# A minibinder on the strand edge of an archaeal metallopeptidase domain

The target, a metallopeptidase domain-containing protein from Archaea: METPQNNMDVSESLDRSFNFSEVFQLVKRSVKTSIGRRRTGLMLGLADLPDYIGAFHQMGSNFIVMNRSLLDQITHLAKDRRYINAYVFYTLLHEYLHTLGYADEGDVRRLTRQICSRILGPDHPATRLAVDGPAVMFPEITFQHHGESRSRRLPKFEIVREFEKEYRSYVA

The starting design, a minibinder of 77 residues: SKRPKLYLFFFDEKIEKAEGSKGIKEVEEMIFNSMEDIYKIVIKTDKEKLKKADEDEKEDIKNNIKRFTELLKLYQQ

Structure prediction before any mutation:
């Protein structure tokens, strides 16, 4: 039986999201709706990286890492939570597509634009991120963000607990 | 290469072009140097989750532990 959920439900749900797990569930739903693909068993980590790297994923792993230093800066610069959620959605969507086996960066960027546009509409901040790039939305970051890191290891690595399972509705 | 490909998501496509191979290689080296420790943490976390997992979750967690254990071997060689 088809539920009343649709593209409008995702946009409203994203704007009200409060954590990584909620946003990621919407990423997975959006990809499933748009291209019929999904997977489970993913984990999210956070670590500090140079400001020009938003996230990474190693091929074959079940692991996505977001740049915490950059996310912290975006949190301070964003107009409100809607823009923070949009950035997280946009970034996780890109890496999630890689976890599904899409290797070509051009294809992933095109799919990200298409999915954001279809699911969230042309004016949603996540769509603007996918179309215009995050440097347009957050120009302050690009002024000082080509600096070199002197660390030989990722500092402050942290696992986001219960990333996929926090909202599986295990009511009991 | 014998290590799995690393997908880096750049904040700005223009910066990706400007950084060139030297800047990218420095970031990749930093990540690779950390992957053994990262996967050890992930495996430890999953083993703790397994102790408290519902029955329907256990097989997925065991599969994740197995996958990350294999990935860890690539960085311990």

The site centers on an exposed strand of the target, running from G54 to Q58. The binder lays a strand alongside it, with backbone hydrogen bonds from its K5, Y7, F9 and F11. The binder's second helix covers a hydrophobic surface that includes target F56, F63, L154 and F157, while its third helix faces the target loop from G60 to N62.

All structures and binding outcomes described here are computed, and none comes from an experiment. Each step mutates the best design so far, called the template, and is judged against it.

## The helices and the target's loops

Step 1 changes D to T at position 60, in the binder's third helix, where the aspartate has no stable contact with the target. The variant is predicted to bind better and becomes the template. T60 grazes target G41, and binder N64 gains a hydrogen bond to the backbone of that glycine. Removing a charge may let this part of the helix settle closer to the loop.

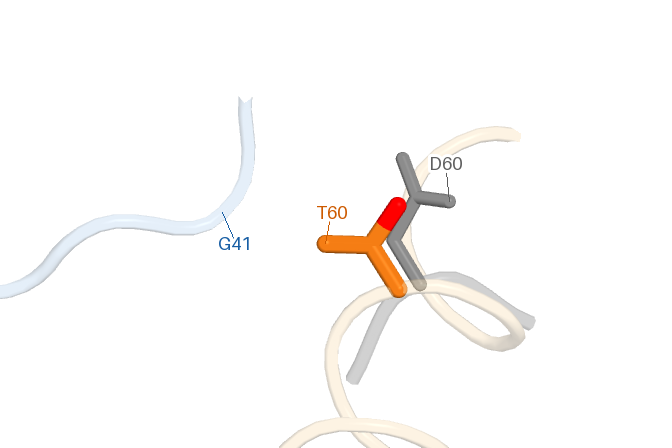
D to T at binder position 60 beside target G41, with the old side chain in gray, the new one in orange and the target in blue. In every panel, a dashed line is a polar contact in that particular model; the description keeps to bonds found in a majority of the models.

Step 2 makes two mutations in the second helix, E to R at position 26 and E to F at position 29. E26 has no lasting partner on the target, and E29 only brushes target R152. The pair is predicted to bind far worse and is dropped. No reliable bound arrangement emerges, so there are no new contacts to interpret. Losing two negative charges and adding a positive one near an arginine-rich target loop could be unfavorable, but neither mutation can be blamed separately.

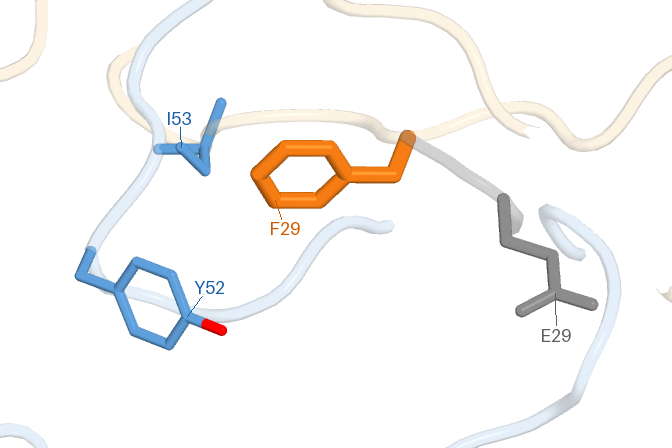
E to F at binder position 29, with the variant superimposed on the template's pose and target Y52 and I53 drawn.

Step 3 changes R to K at position 67. The arginine lies against target G60, S61 and N62 and forms a hydrogen bond to the G60 backbone. Predicted binding is about the same, and the template keeps R67. The lysine loses the hydrogen bond and only skims G60 and N62, which suggests that the arginine's closer contacts contribute little.

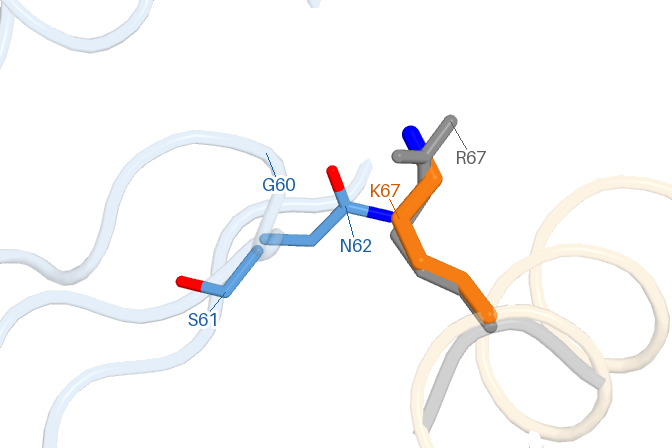
R to K at binder position 67, with target G60, S61 and N62.

Step 4 changes N to L at position 33. The asparagine's side chain hydrogen-bonds to the backbone of target R152, and its own backbone bonds to target R153. This mutation is expected to hurt, so N33 stays. Leucine makes only glancing contact with the two arginines, and both bonds disappear. Contacts also shift along the binder's strand, where F9 trades target A55 for R109 and the nearby F11 loses its packing against target Y52 and I74. The likely cost is that a hydrocarbon side chain cannot hold the loop's polar backbone as an amide does.

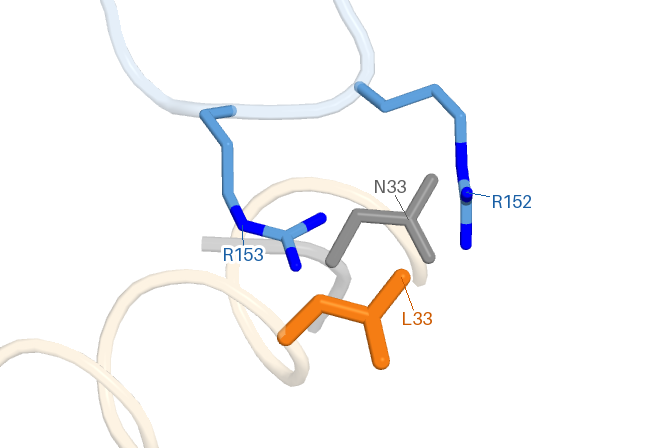
N to L at binder position 33, with target R152 and R153.

## Around target Q58 and F63

Step 5 changes R to Y at position 3, near the binder's amino terminus, where the arginine makes no persistent target contact. The design is predicted to bind more tightly, and Y3 is carried forward. The tyrosine rests only lightly against target Q58, too little for the contacts to explain the gain.

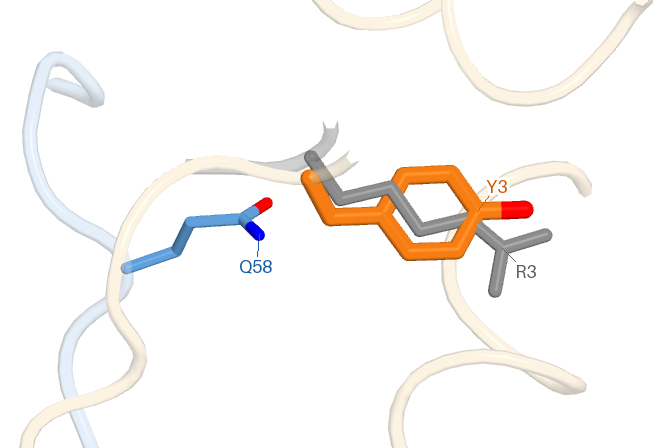
R to Y at binder position 3, with target Q58.

Step 6 combines E to L at position 19 with F to S at position 68. E19 lies against target Y52, and F68 against target M43, N62 and F63. Together the mutations are expected to help, and both enter the template.

L19 keeps the contact with Y52, whose ring may suit a nonpolar neighbor better than a charged one. S68 just reaches N62, but binder M35 now meets target Q58 and F63, and binder Y39 also meets F63. Meanwhile, binder V42 and T45 leave target I159, and binder N64 loses its hydrogen bond to N62. Removing the bulky ring may allow the helices to repack, although the benefit cannot be assigned to either mutation alone.

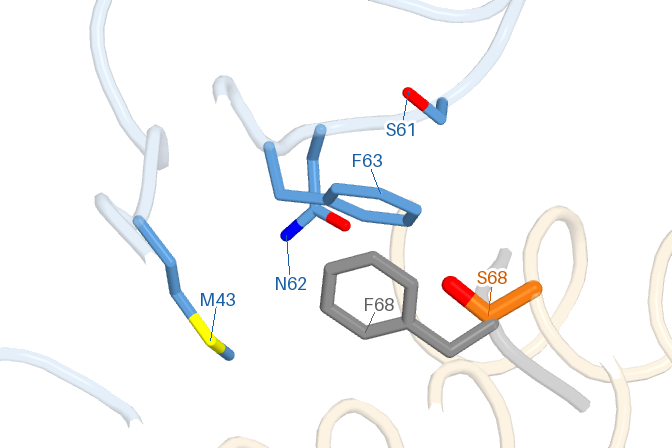
F to S at binder position 68, with target M43, S61, N62 and F63.

## The pockets beside the paired strands

Step 7 changes F to Y at position 9. This binder residue pairs with the backbone of target G54 and A55, and its ring sits among target A55, Y90, T91 and H94. The prediction for binding hardly moves, and F9 is retained. Tyrosine preserves those contacts and adds a hydrogen bond to Y90, which may only repay the cost of taking its hydroxyl out of water.

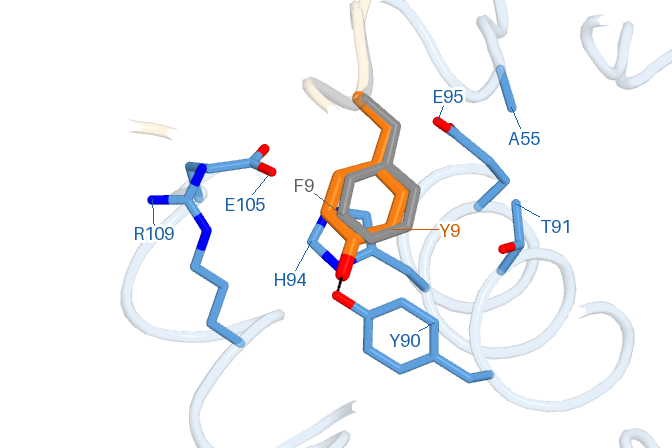
F to Y at binder position 9, with target residues including A55, Y90, T91 and H94.

Step 8 pairs F to M at position 11 with I to M at position 31. F11 bonds to the backbone of target Y52 and occupies a pocket lined by target Y52, L70, Y87, P134, A135, F138, I141 and F143. I31 touches target L49, F56 and L154. The variant is predicted to bind about as well as the template, which stands.

M11 keeps the backbone bond and reaches target G54, but gives up A135, F138, I141 and F143. M31 loses L154, while binder L8 gains contact with F56. Flexible hydrophobic side chains appear adequate here, unless opposing effects cancel.

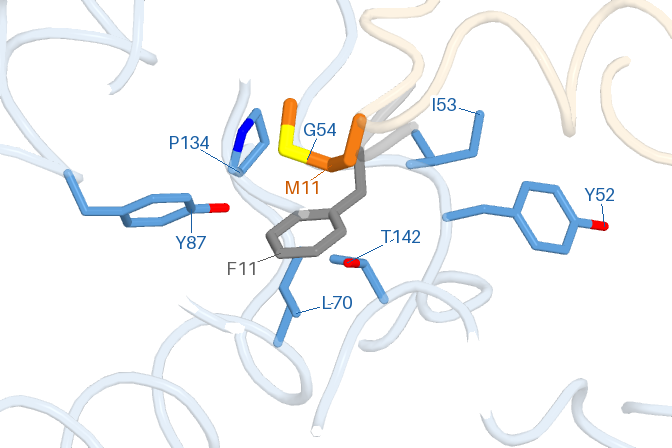
F to M at binder position 11, with target residues including Y52, G54, L70, Y87 and P134.

Step 9 changes I to V at position 31, shortening the side chain that meets target L49, F56 and L154. Expected binding is essentially unchanged, and I31 remains. Valine holds F56 and L154 but not L49, and binder E26 gains a salt bridge with target R150. Isoleucine, methionine and valine all reach F56, so covering that ring may matter more than exact shape.

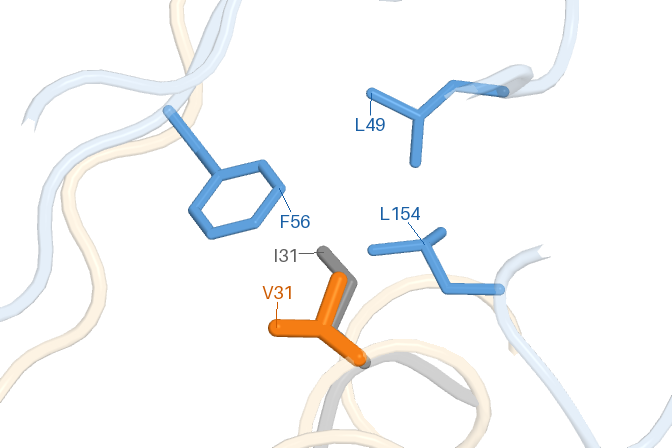
I to V at binder position 31, with target L49, F56 and L154.

## The target's helices and their surroundings

Step 10 introduces E to S at position 13 and F to H at position 32. E13 lies against target R109 and forms a salt bridge with it, while F32 has marginal contact with target Q58. The pair is expected neither to help nor to hurt and is not kept. S13 has no stable target contact, H32 stays at the fringe of Q58, and binder K5 and L6 lose their packing against target M59 and F56, respectively. The salt bridge seems dispensable, as is common when water competes for the charges.

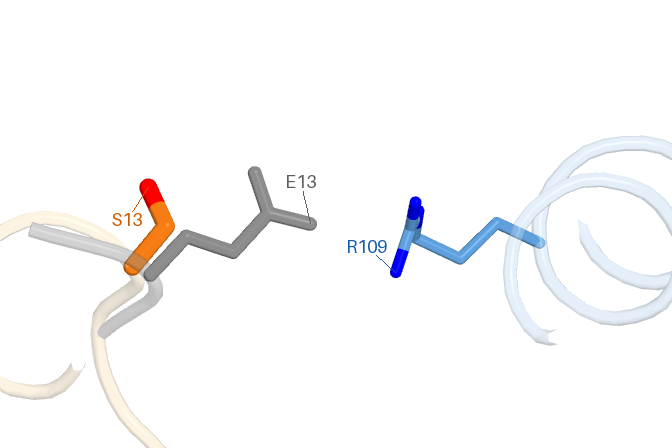
E to S at binder position 13, with target R109.

Step 11 joins F to N at position 9 with R to I at position 67. F9 contacts target A55, Y90, T91 and H94, and R67 in this template leans only on target G60. Binding is predicted to be similar, so the template is unchanged. N9 retains the backbone pairing and touches A55 and H94, while I67 scarcely reaches G60. Phenylalanine, tyrosine and asparagine share the same backbone bonds, which may count for more than the ring, although the second mutation could mask a loss.

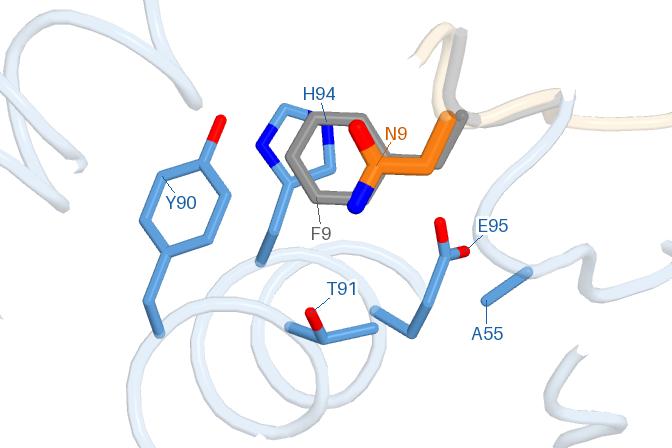
F to N at binder position 9, with target A55, Y90, T91, H94 and E95.

Step 12 changes E to M at position 13, replacing the salt-bridge partner of target R109. The mutation makes no clear difference to predicted binding and is set aside. Methionine lies against R109 without pairing with its charge, and elsewhere binder R67 comes near the like charge of target R39. As with serine, the result suggests that position 13 need not be acidic.

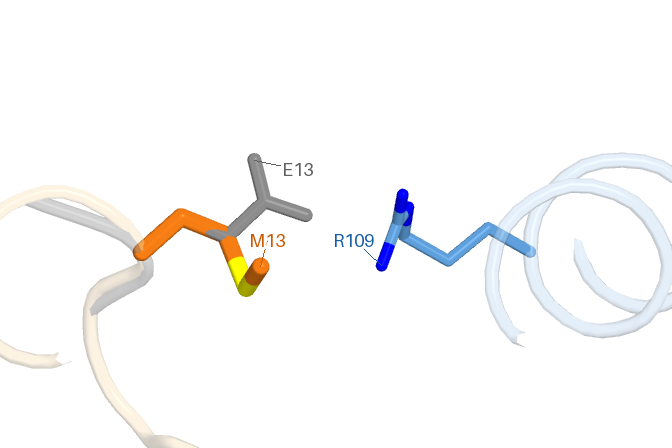
E to M at binder position 13, with target R109.

Step 13 changes F to Y at position 11, in the pocket that includes target Y52, L70, Y87 and P134. The variant is predicted to bind about equally well, and F11 stays. Tyrosine keeps the backbone bond to Y52 and adds hydrogen bonds to the backbones of target P134 and F138, but loses packing against target Y87, F138 and F143. Like methionine, it seems to find a different but comparable fit in an accommodating pocket.

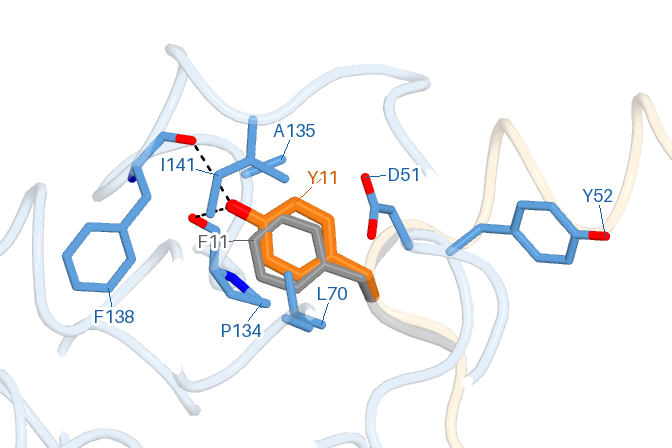
F to Y at binder position 11, with target residues including Y52, L70, P134, F138 and I141.

## The strand edge from target F56 to M59

Step 14 combines Y to R at position 7 with M to Y at position 35. Y7 pairs with the backbone of target H57 and contacts target H57, M59, H98 and A103, while M35 touches target Q58 and F63. Predicted binding stays level, and neither mutation is adopted.

R7 keeps the backbone pairing, lies against target M59, H98 and E105, and bonds to the A103 backbone. Y35 adds contact with target F56, but binder P4 and K5 lose packing against M59, and binder L6 against Q58. These gains and losses may offset one another.

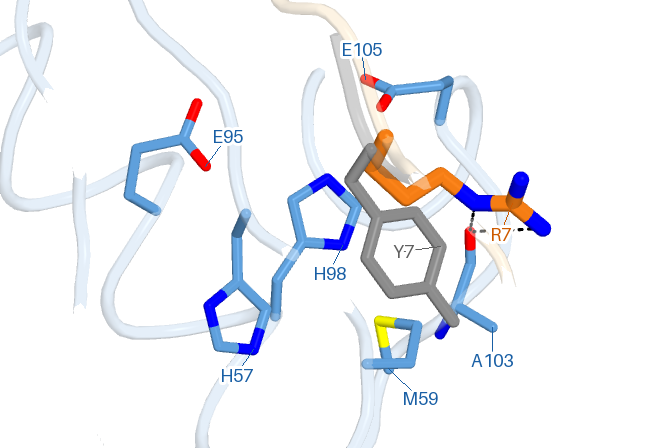
Y to R at binder position 7, with target residues including H57, M59, H98, A103 and E105.

Step 15 changes L to I at position 6 and E to I at position 13. L6 rests on target F56 and Q58, and E13 pairs with target R109. The variant is expected to bind much as the template does and does not replace it. I6 keeps both neighbors, I13 only grazes R109, and binder K5 and R67 lose their packing against target M59 and G60, respectively. The result fits a conservative exchange at position 6 and a permissive position 13.

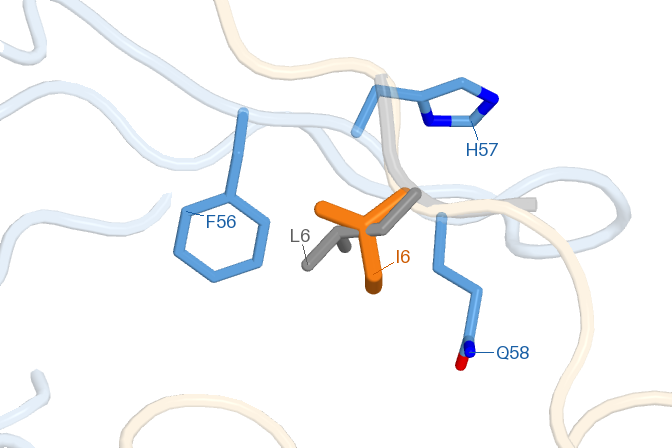
L to I at binder position 6, with target F56, H57 and Q58.

## The interface as a whole

The best design is the template produced by step 6: SKYPKLYLFFFDEKIEKALGSKGIKEVEEMIFNSMEDIYKIVIKTDKEKLKKADEDEKETIKNNIKRSTELLKLYQQ

It carries R to Y at position 3, E to L at position 19, D to T at position 60 and F to S at position 68. It is predicted to bind far better than the starting design, and its interface is modelled with confidence.

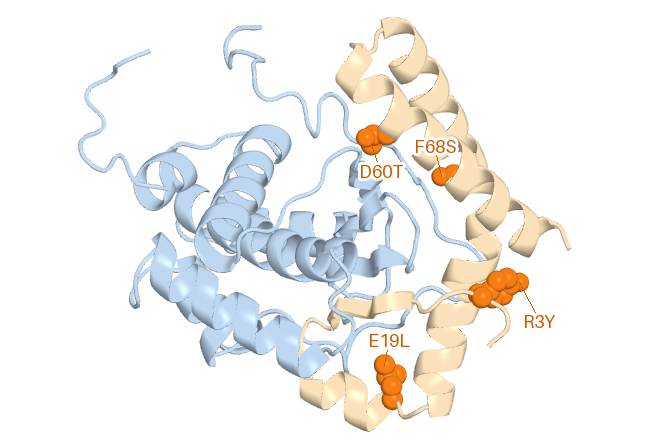
The whole final complex, with the target in pale blue, the binder in pale orange and the side chains that differ from the start as orange spheres.

The predictions favor a binder that pairs its backbone with the target's strand edge through positions 5, 7, 9 and 11. The best design places aromatic rings at 7, 9 and 11, but other side chains that preserve the pairing are tolerated in the combinations tried, and extra hydrogen bonds bring no evident gain. Beside the strand, nonpolar residues at binder positions 6 and 31 cover target F56, with some freedom of shape, and binder M35, I38, Y39 and V42 cover target F63.

The predicted improvements lie around this core: tyrosine at binder position 3, threonine at 60, and leucine at 19 together with serine at 68. Position 33 is best served by asparagine, whose polar side chain can bond to the target's loop backbone, whereas the charges at binder positions 13 and 67 appear optional. The changes to avoid, on these predictions, are a hydrophobic replacement such as leucine at 33 and the joint exchange of the glutamates at 26 and 29 for arginine and phenylalanine.